# Side-chain changes in a minibinder against a bacterial restriction endonuclease

The target, a bacterial restriction endonuclease or one domain of it, had the sequence: MKPLLQVRSINTDSLLDKIIEAIESVECKSYFSDHIGKSQSDQKEIVSRFQKAVCFSLANKITTAKWQLEYLPSTNARDSIDIFGQTESSVIAIELDKHRADQVAKKFVSRVAILPNTKVYFVSLCYPGTANMSKPETVKYFGYCSNLAQRMGNDYAGFSIE

The starting design, a 78-residue minibinder, had the sequence: DDDDEGLSPEERAIRRLRALLRRSENEEERLTARVFIKGLERGASARDILEFAKHIAEFDDIAGIVEILEEVVAEFEQ

Backbone model:
């Protein structure tokens, strides 16, 4: 079980390629094979451990970036960015969610508003949720986010974990 | 309207969204307006922003933004 790339922005970009490769290399079975049956507290801990594993893979693959977990863009922000990378010329924001199109769209909008005025690599990384959460609807919204990111001069990738 | 007649759709959208941002008491609308202004300033077209806004409106109360963008796009596409 590994993250499956569903959507990416269409321009060739070597850093985006490295981000995608780092995420695709993360083994997910030990995190998401049976997490739905666990308590909310246990699920949060599982996702936290997975977040760290993804960040570790990114840091190993992209040594030119400074990586932070749970990055707060401002002191008044209530929401942190799950995985944040900063290169000399760009920032990388990765958000983990269940298959919820509303959360994917809301995080994309809110993060673009608060990130510095520099090139942004934005990644939605969705893991399995409950039966009422739609993977096809979520993937459709990856497409919308990718199109807008591209028009803003940014890059986007959307992943699903099965 | 001075060079509003000469303003691009994006410049018109920015002006109207900034006006909305000043009067709106809806935090979702304010945040979304700020993002769309930034996108327009960085080269996104008014039509691309409108298409994305219509999809967000399924989840968020941003009808005022959609109305502004529809007006701007219509002014250019007749």
């Amino acid at each position: 079980m590994k993250p499956l790339l569903q959507v990416r922005s269409i321009n060739t970009d070597s850093l985006l390629d490295k981000i995608i490769e780092a995420i695709e290399s993360v083994e997910c079975k030990s995190y998401f094979s049976d997490h739905i049956g666990k308590s909310q507290s246990d699920q949060k801990e599982i996702v936290s451990r997975f977040q760290k594993a993804v960040c570790f893979s990114l840091a190993n693959k992209i040594t030119t970036a400074k990586w932070q977990l749970e990055y707060l863009p401002s002191t008044n922000a209530r929401d942190s960015i799950d995985i944040f990378g900063q290169t000399e010329s760009s920032v990388i924001a990765i958000e983990l969610d269940k298959h919820r199109a509303d959360q994917v769209a809301k995080k994309f909008v809110s993060r673009v508003a608060i990130l510095p005025n520099t090139k942004v690599y934005f990644v939605s990384l969705c893991y399995p949720g409950t039966a009422n959460m739609s993977k096809p609807e979520t993937v459709k919204y990856f497409g919308y986010c990718s199109n807008l990111a591209q028009r803003m001069g940014n890059d986007y990738a959307g992943f699903s974990i099965e | 309207d001075d060079d509003d007649e000469g303003l691009s759709p994006e410049e018109r959208a920015i002006r109207r969204l900034r006006a909305l941002l000043r009067r709106s008491e809806n935090e979702e609308e304010r945040l979304t307006a700020r993002v769309f202004i930034k996108g327009l300033e960085r080269g996104a077209s008014a039509r691309d922003i409108l298409e994305f806004a219509k999809h967000i409106a399924e989840f968020d109360d941003i009808a005022g933004i959609v109305e502004i963008l529809e007006e701007v796009v219509a002014e250019f596409e007749q």

The site comprised two helical stretches of the target, Ala101 to Ile114 and Glu137 to Met152, and the loops that follow them. Nonpolar residues such as Phe108, Val109 and Leu148 lay between charged ones, including Lys106 and Arg151. The binder faced this surface with its second and third helices. All structures were computed models, and all binding outcomes were predicted from them rather than measured.

## Trial 1: Thr32Ala

The first mutation was Thr32Ala, in the binder's second helix, and its predicted effect was a much tighter hold on the target. Both side chains only grazed the target's Val109. Elsewhere, binder Lys38 gained a hydrogen bond to the backbone of target Ala113, and binder Arg42 gained one to Asn154. Alanine is small and favors helices, so it may have let this helix settle better against the site. The mutation was carried forward.

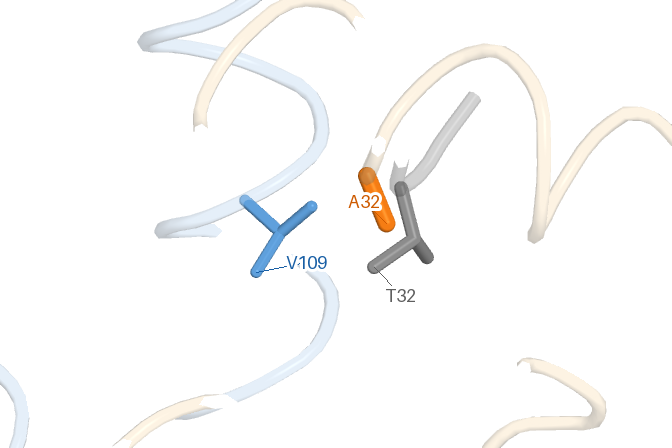
Thr32Ala beside target Val109, with the old side chain in gray, the new one in orange and target residues in blue. Each close-up shows one of several predicted models, with close polar atoms joined by dashes; the text follows the consensus of the predictions, so the two can differ.

## Trial 2: Glu58Phe

In the Glu58Phe variant, predicted binding was much weaker than in the best design so far. Glu58, in the third helix, had lain near the like charge of target Glu137, yet removing that apparent repulsion left no reliably modeled complex. The glutamate had hydrogen-bonded to target Tyr141 in the starting design, so this spot may suit a polar group better than a bulky ring. Glu58 was retained.

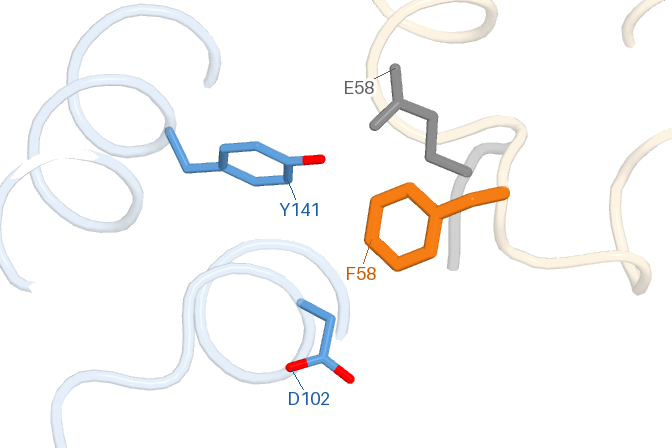
Glu58Phe with target Asp102 and Tyr141.

## Trial 3: Arg34Asn and Arg42Lys

The variant combining Arg34Asn and Arg42Lys, both in the second helix, was predicted to be by far the weaker binder, and its placement was uncertain. Arg34 had rested against target Ala113. Arg42 had lain on Met152 while hydrogen-bonding to Asn117, Asn154 and the backbone of Thr118. Lysine keeps the charge but lacks the broad guanidinium group that can bridge several partners. That could explain the loss, although Arg34Asn may have contributed. Neither mutation was kept.

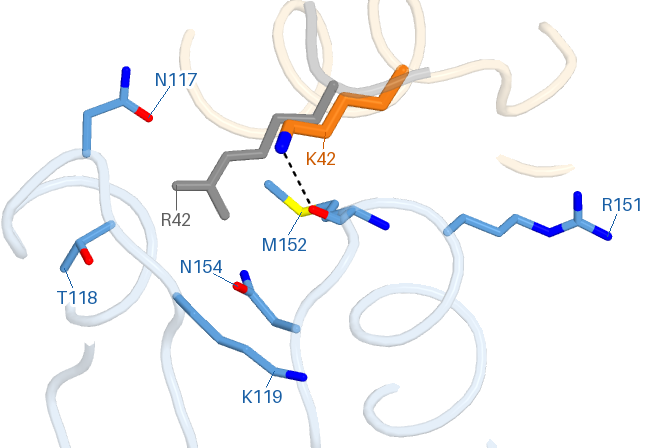
Arg42Lys with target Asn117, Thr118, Lys119, Arg151, Met152 and Asn154.

## Trial 4: Glu28Gln and Glu58Pro

With Glu28Gln and Glu58Pro, interaction with the target was predicted to be strongly disfavored. Glu28, in the second helix, had made no persistent contact, and Glu58 had sat near target Glu137. The variant could not be placed with confidence. Proline lacks the backbone hydrogen that a helix needs and may have distorted the third helix, but its effect was not separated from that of Gln28. The pair was discarded.

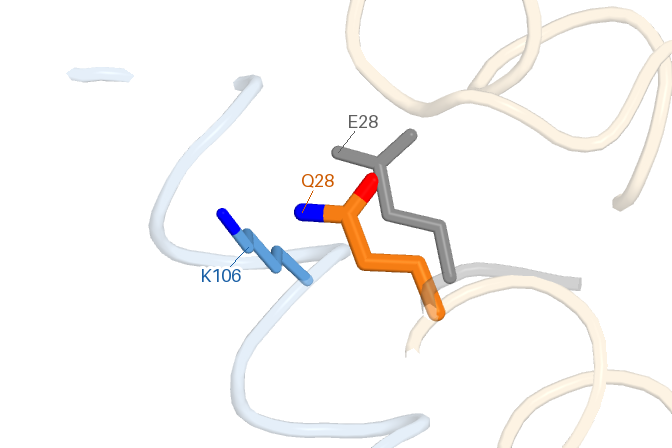
Glu28Gln near target Lys106.

## Trial 5: His55Ile

For His55Ile, the predicted verdict on binding was strongly unfavorable. His55, in the third helix, had nestled against target Tyr141 and Tyr144, with its backbone hydrogen-bonded to Tyr141. Isoleucine gave no dependable binding geometry. A branched aliphatic side chain probably fitted these tyrosines less well than the flat, polar imidazole ring. Histidine stayed.

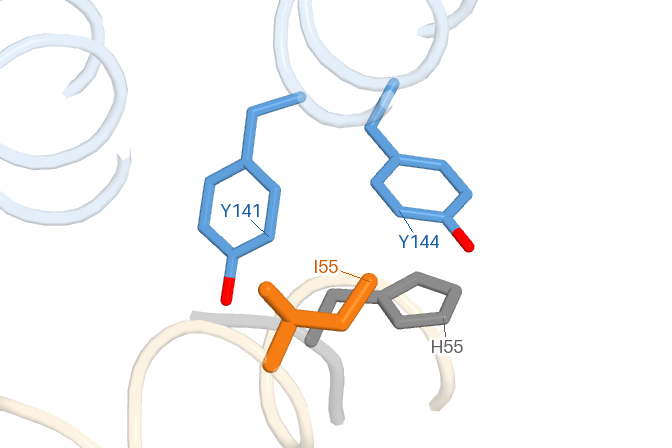
His55Ile with target Tyr141 and Tyr144.

## Trial 6: Phe52Leu

The next change, Phe52Leu, greatly loosened the predicted hold. From the third helix, Phe52 had reached both target helices, touching Phe108 and Val109 on one and Tyr144, Cys145 and Leu148 on the other. The leucine variant found no convincing position. Nonpolar character alone was apparently insufficient, perhaps because the smaller side chain could not fill this patch. The mutation was rejected.

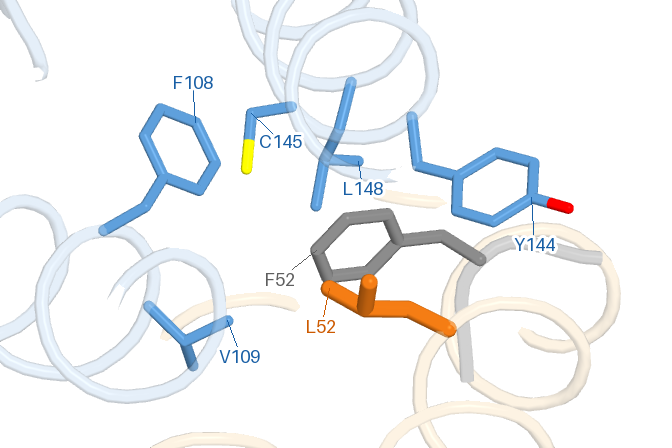
Phe52Leu among target Phe108, Val109, Tyr144, Cys145 and Leu148.

## Trial 7: Arg42Tyr

In the Arg42Tyr variant, the binder's hold was computed to be far weaker, and the modeled complex was unreliable. This mutation alone removed the arginine that had covered target Met152 and bonded to Asn117, Thr118 and Asn154. A rigid, uncharged phenol presumably could not reproduce those links to the target's loops. Arg42 was kept.

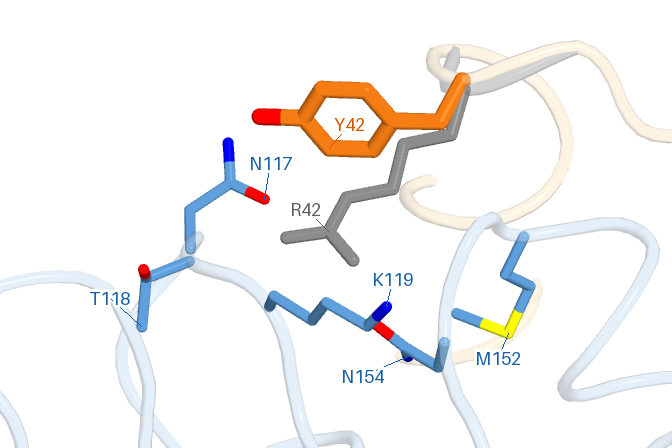
Arg42Tyr, laid onto the earlier design's pose, with target Asn117, Thr118, Lys119, Met152 and Asn154.

## Trial 8: Glu28Gln and Val35Ile

Built from the best design so far, the variant with Glu28Gln and Val35Ile was predicted to bind much more weakly. Val35, in the second helix, had contacted target Val109, Val112, Ala113 and Met152, whereas Glu28 had no lasting partner. No trustworthy arrangement emerged for the variant. Isoleucine's shape may have fitted poorly, but Glu28Gln had also been present in trial 4, so either mutation could have been responsible. Both were dropped.

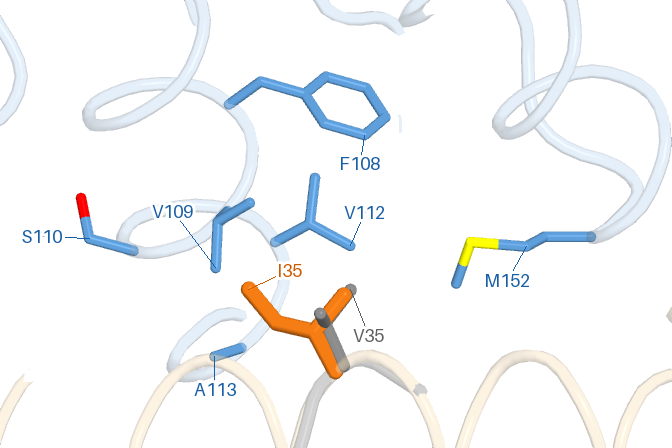
Val35Ile, laid onto the earlier design's pose, with target Phe108, Val109, Ser110, Val112, Ala113 and Met152.

## Trial 9: Ile56Tyr

Under Ile56Tyr, in the third helix, predicted interaction with the target was favored. Isoleucine had touched target Ala105 and Val109, and tyrosine kept these contacts while extending to Lys106. Binder Asp60 also regained a salt bridge to that lysine, although binder Leu31 lost contact with Ser110 and Lys38 lost its bond to the Ala113 backbone. A side chain unbranched at its first carbon may have sat better in the helix and against this surface. Tyr56 joined Ala32 in the best design so far.

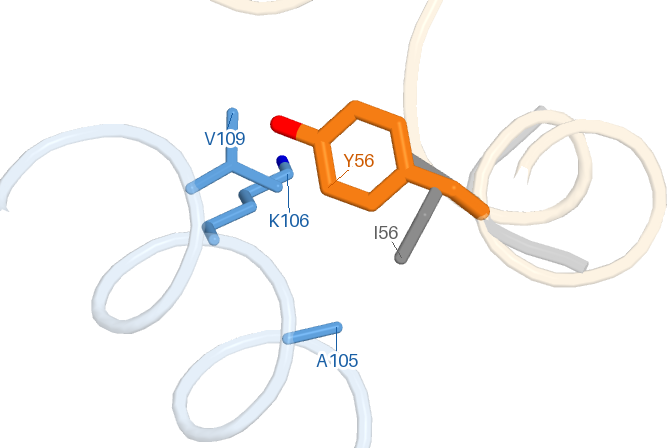
Ile56Tyr with target Ala105, Lys106 and Val109.

## Trial 10: His55Arg

The predicted verdict on His55Arg was strongly unfavorable. Arginine preserved the histidine's contacts with target Tyr141 and Tyr144 and even added a hydrogen bond to Tyr144. On the binder's second helix, however, Lys38 and Arg42 lost their bonds to the backbones of target Leu115 and Thr118, respectively. The longer side chain may have shifted the binder, so that a local gain cost more elsewhere. His55 again remained.

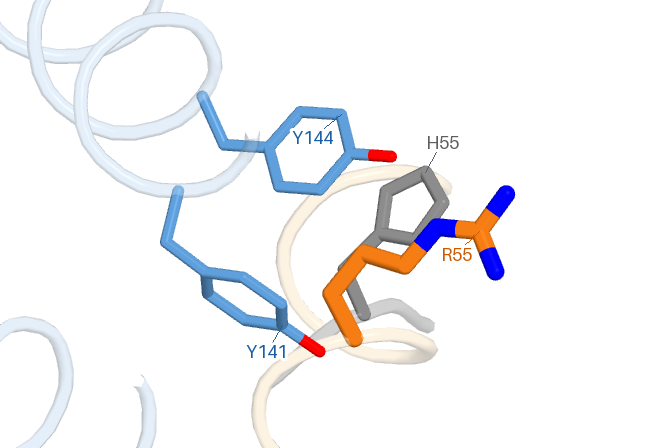
His55Arg with target Tyr141 and Tyr144.

## Trial 11: Val35Phe and Ile49Val

Val35Phe and Ile49Val were introduced together, and the predicted hold became tighter. Phe35 kept the valine's partners and also reached target Phe108 and Leu148, while position 49, in the third helix, only brushed Leu148 before and after. Binder Lys38 now leaned on Val112, and binder Ala44 formed a backbone-to-backbone hydrogen bond with Arg151. Contacts were lost between binder Leu31 and Ala113, Phe36 and Leu148, and Arg42 and the Thr118 backbone.

Fuller coverage of the nonpolar patch by Phe35 was a plausible cause, but neither mutation was tested alone. Both were carried forward.

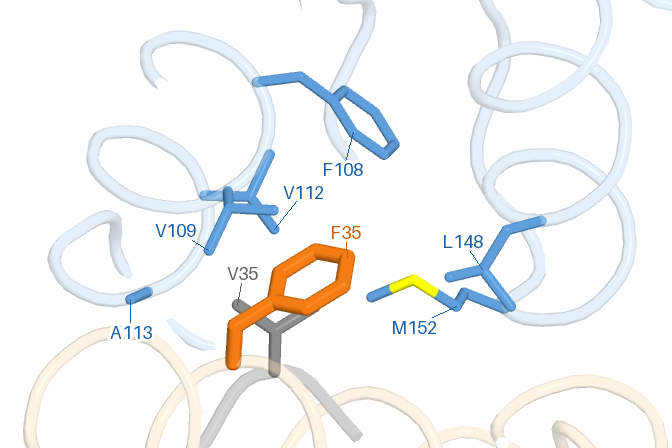
Val35Phe with target Phe108, Val109, Val112, Ala113, Leu148 and Met152.

## Trial 12: Glu28Tyr and Arg42His

In the variant carrying Glu28Tyr and Arg42His, modeled binding was much weaker and the binder's position was unresolved. By this stage Glu28 had formed a salt bridge with target Lys106, while Arg42 lay against Met152 and hydrogen-bonded to its backbone and to Asn154. Tyrosine lacks the glutamate's charge, and histidine lacks the arginine's reach. Either loss could have mattered, and neither mutation was adopted.

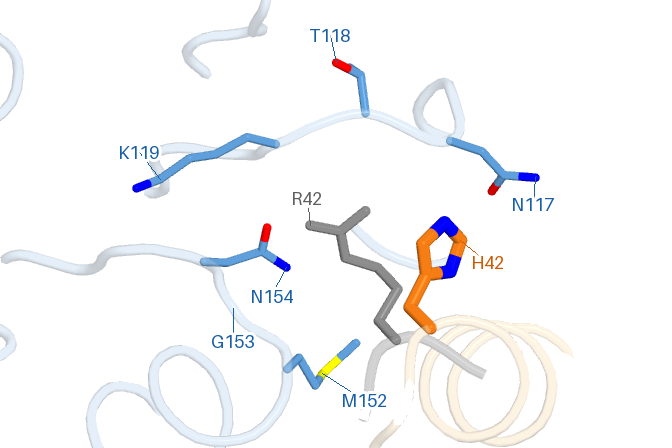
Arg42His with target Asn117, Thr118, Lys119, Met152, Gly153 and Asn154.

## Trial 13: Tyr56Leu

The Tyr56Leu variant was predicted to be neither a stronger nor a weaker binder than the best design so far. Leucine still covered target Ala105 and Val109 but fell short of Lys106. Binder Arg34 gained a hydrogen bond to the Ala113 backbone, and Lys38 no longer pressed on Val112. The result suggested that neither an aromatic ring nor its contact with Lys106 was essential here. Tyr56 was left in place.

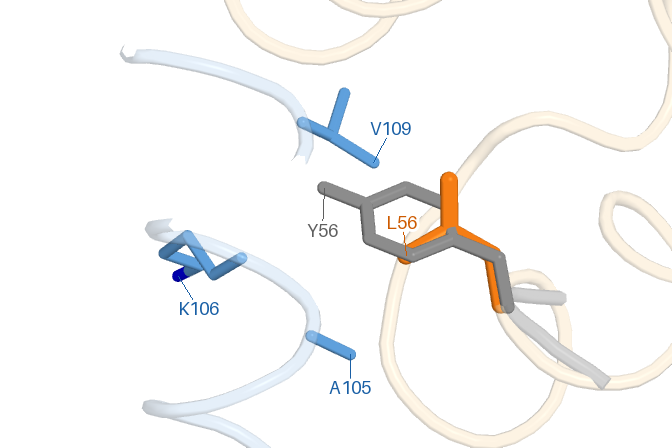
Tyr56Leu with target Ala105, Lys106 and Val109.

## Trial 14: Glu28Asp and Arg34Lys

With Glu28Asp and Arg34Lys, predicted interaction was essentially unaffected. Asp28 maintained the salt bridge to target Lys106 and added one to Arg78. Arg34 had only skimmed Ala113 and Ile114, and lysine skimmed Ala113 alone. Both mutations conserved charge at the margin of the interface, which probably explained why they were tolerated. They were not carried forward.

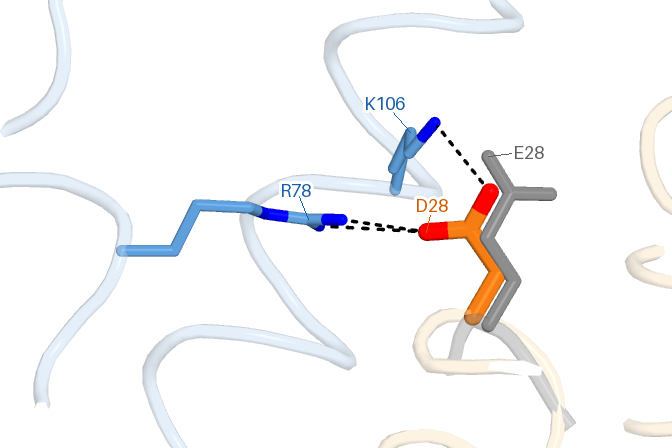
Glu28Asp with target Arg78 and Lys106.

## Trial 15: Tyr56Asp

For Tyr56Asp, the computed verdict was strongly unfavorable, and no credible complex was obtained. Tyrosine had lain across target Ala105, Lys106 and Val109. Although the lysine offered an opposite charge, aspartate is short, a poor helix former and costly to bury against alanine and valine. Those penalties probably dominated, and Tyr56 was retained.

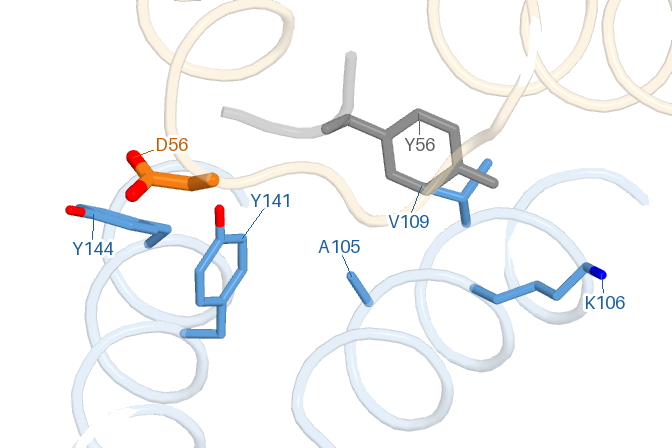
Tyr56Asp, laid onto the earlier design's pose, with target Ala105, Lys106, Val109, Tyr141 and Tyr144.

## Trial 16: Arg34Phe and Phe52Glu

The changes Arg34Phe and Phe52Glu made the predicted hold far looser and left the binding geometry in doubt. Arg34 had made only glancing contact with target Ala113 and Ile114, whereas Phe52 had filled the patch around Phe108 and Leu148. Placing a carboxylate there was the likelier cause, since even leucine had been poorly tolerated, although Arg34Phe was never examined separately. The pair was set aside.

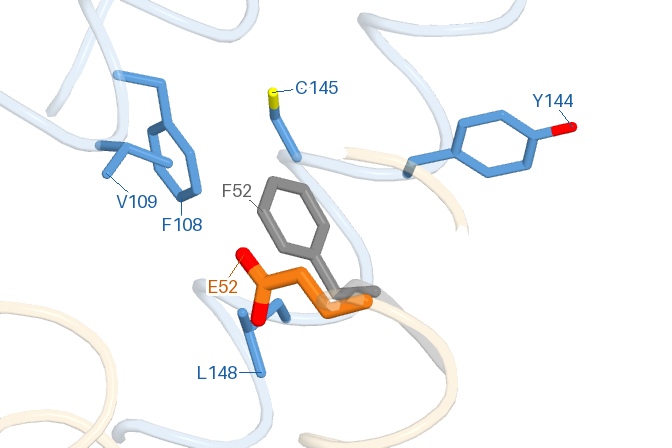
Phe52Glu among target Phe108, Val109, Tyr144, Cys145 and Leu148.

## The resulting design and what the target favors

The best design overall came from trial 11 and carried Thr32Ala, Val35Phe, Ile49Val and Ile56Tyr. It was predicted to bind far better than the starting design, with a confidently modeled interface.

Its sequence was: DDDDEGLSPEERAIRRLRALLRRSENEEERLAARFFIKGLERGASARDVLEFAKHYAEFDDIAGIVEILEEVVAEFEQ

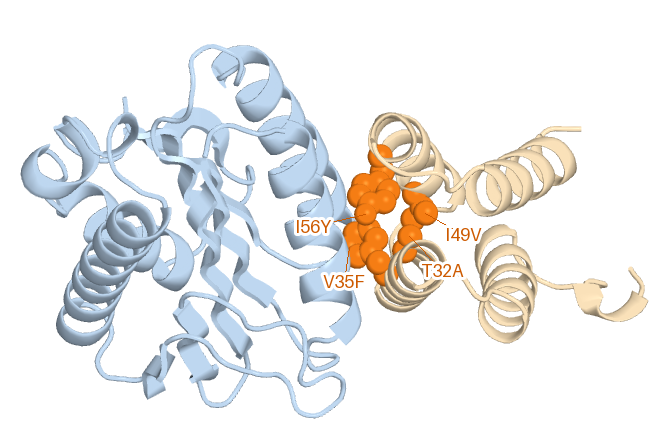
The final complex, with the target in pale blue, the binder in pale orange and side chains that differ from the start as orange spheres.

The predictions favored a well-filled nonpolar center. Binder Phe52 and Phe35 both spanned the target's two helices, sharing Phe108, Val109 and Leu148, although Phe35 was only assessed alongside Val49. Position 56 suited tyrosine or leucine over target Ala105 and Val109, and position 32 suited alanine better than threonine. Binder Phe59, never varied, covered the end of the site near Ala101 and Tyr141.

Around this center, the models favored specific polar side chains on the binder: arginine at 42 for target Met152 and Asn154, histidine at 55 for Tyr141 and Tyr144, and glutamate at 58 despite the nearby Glu137. Glutamate or aspartate at 28 paired with Lys106. Binder Lys38 bonded to the backbone of Val112 and Leu115, and Ala44 and Asp48 engaged Arg151, though these positions went untested.

The predictions argued against a smaller side chain at 52, acidic residues on the nonpolar patch, and the replacements tried for Arg42, His55 and Glu58. They also cautioned against judging a mutation by an added hydrogen bond or salt bridge, since such gains did not reliably improve modeled binding.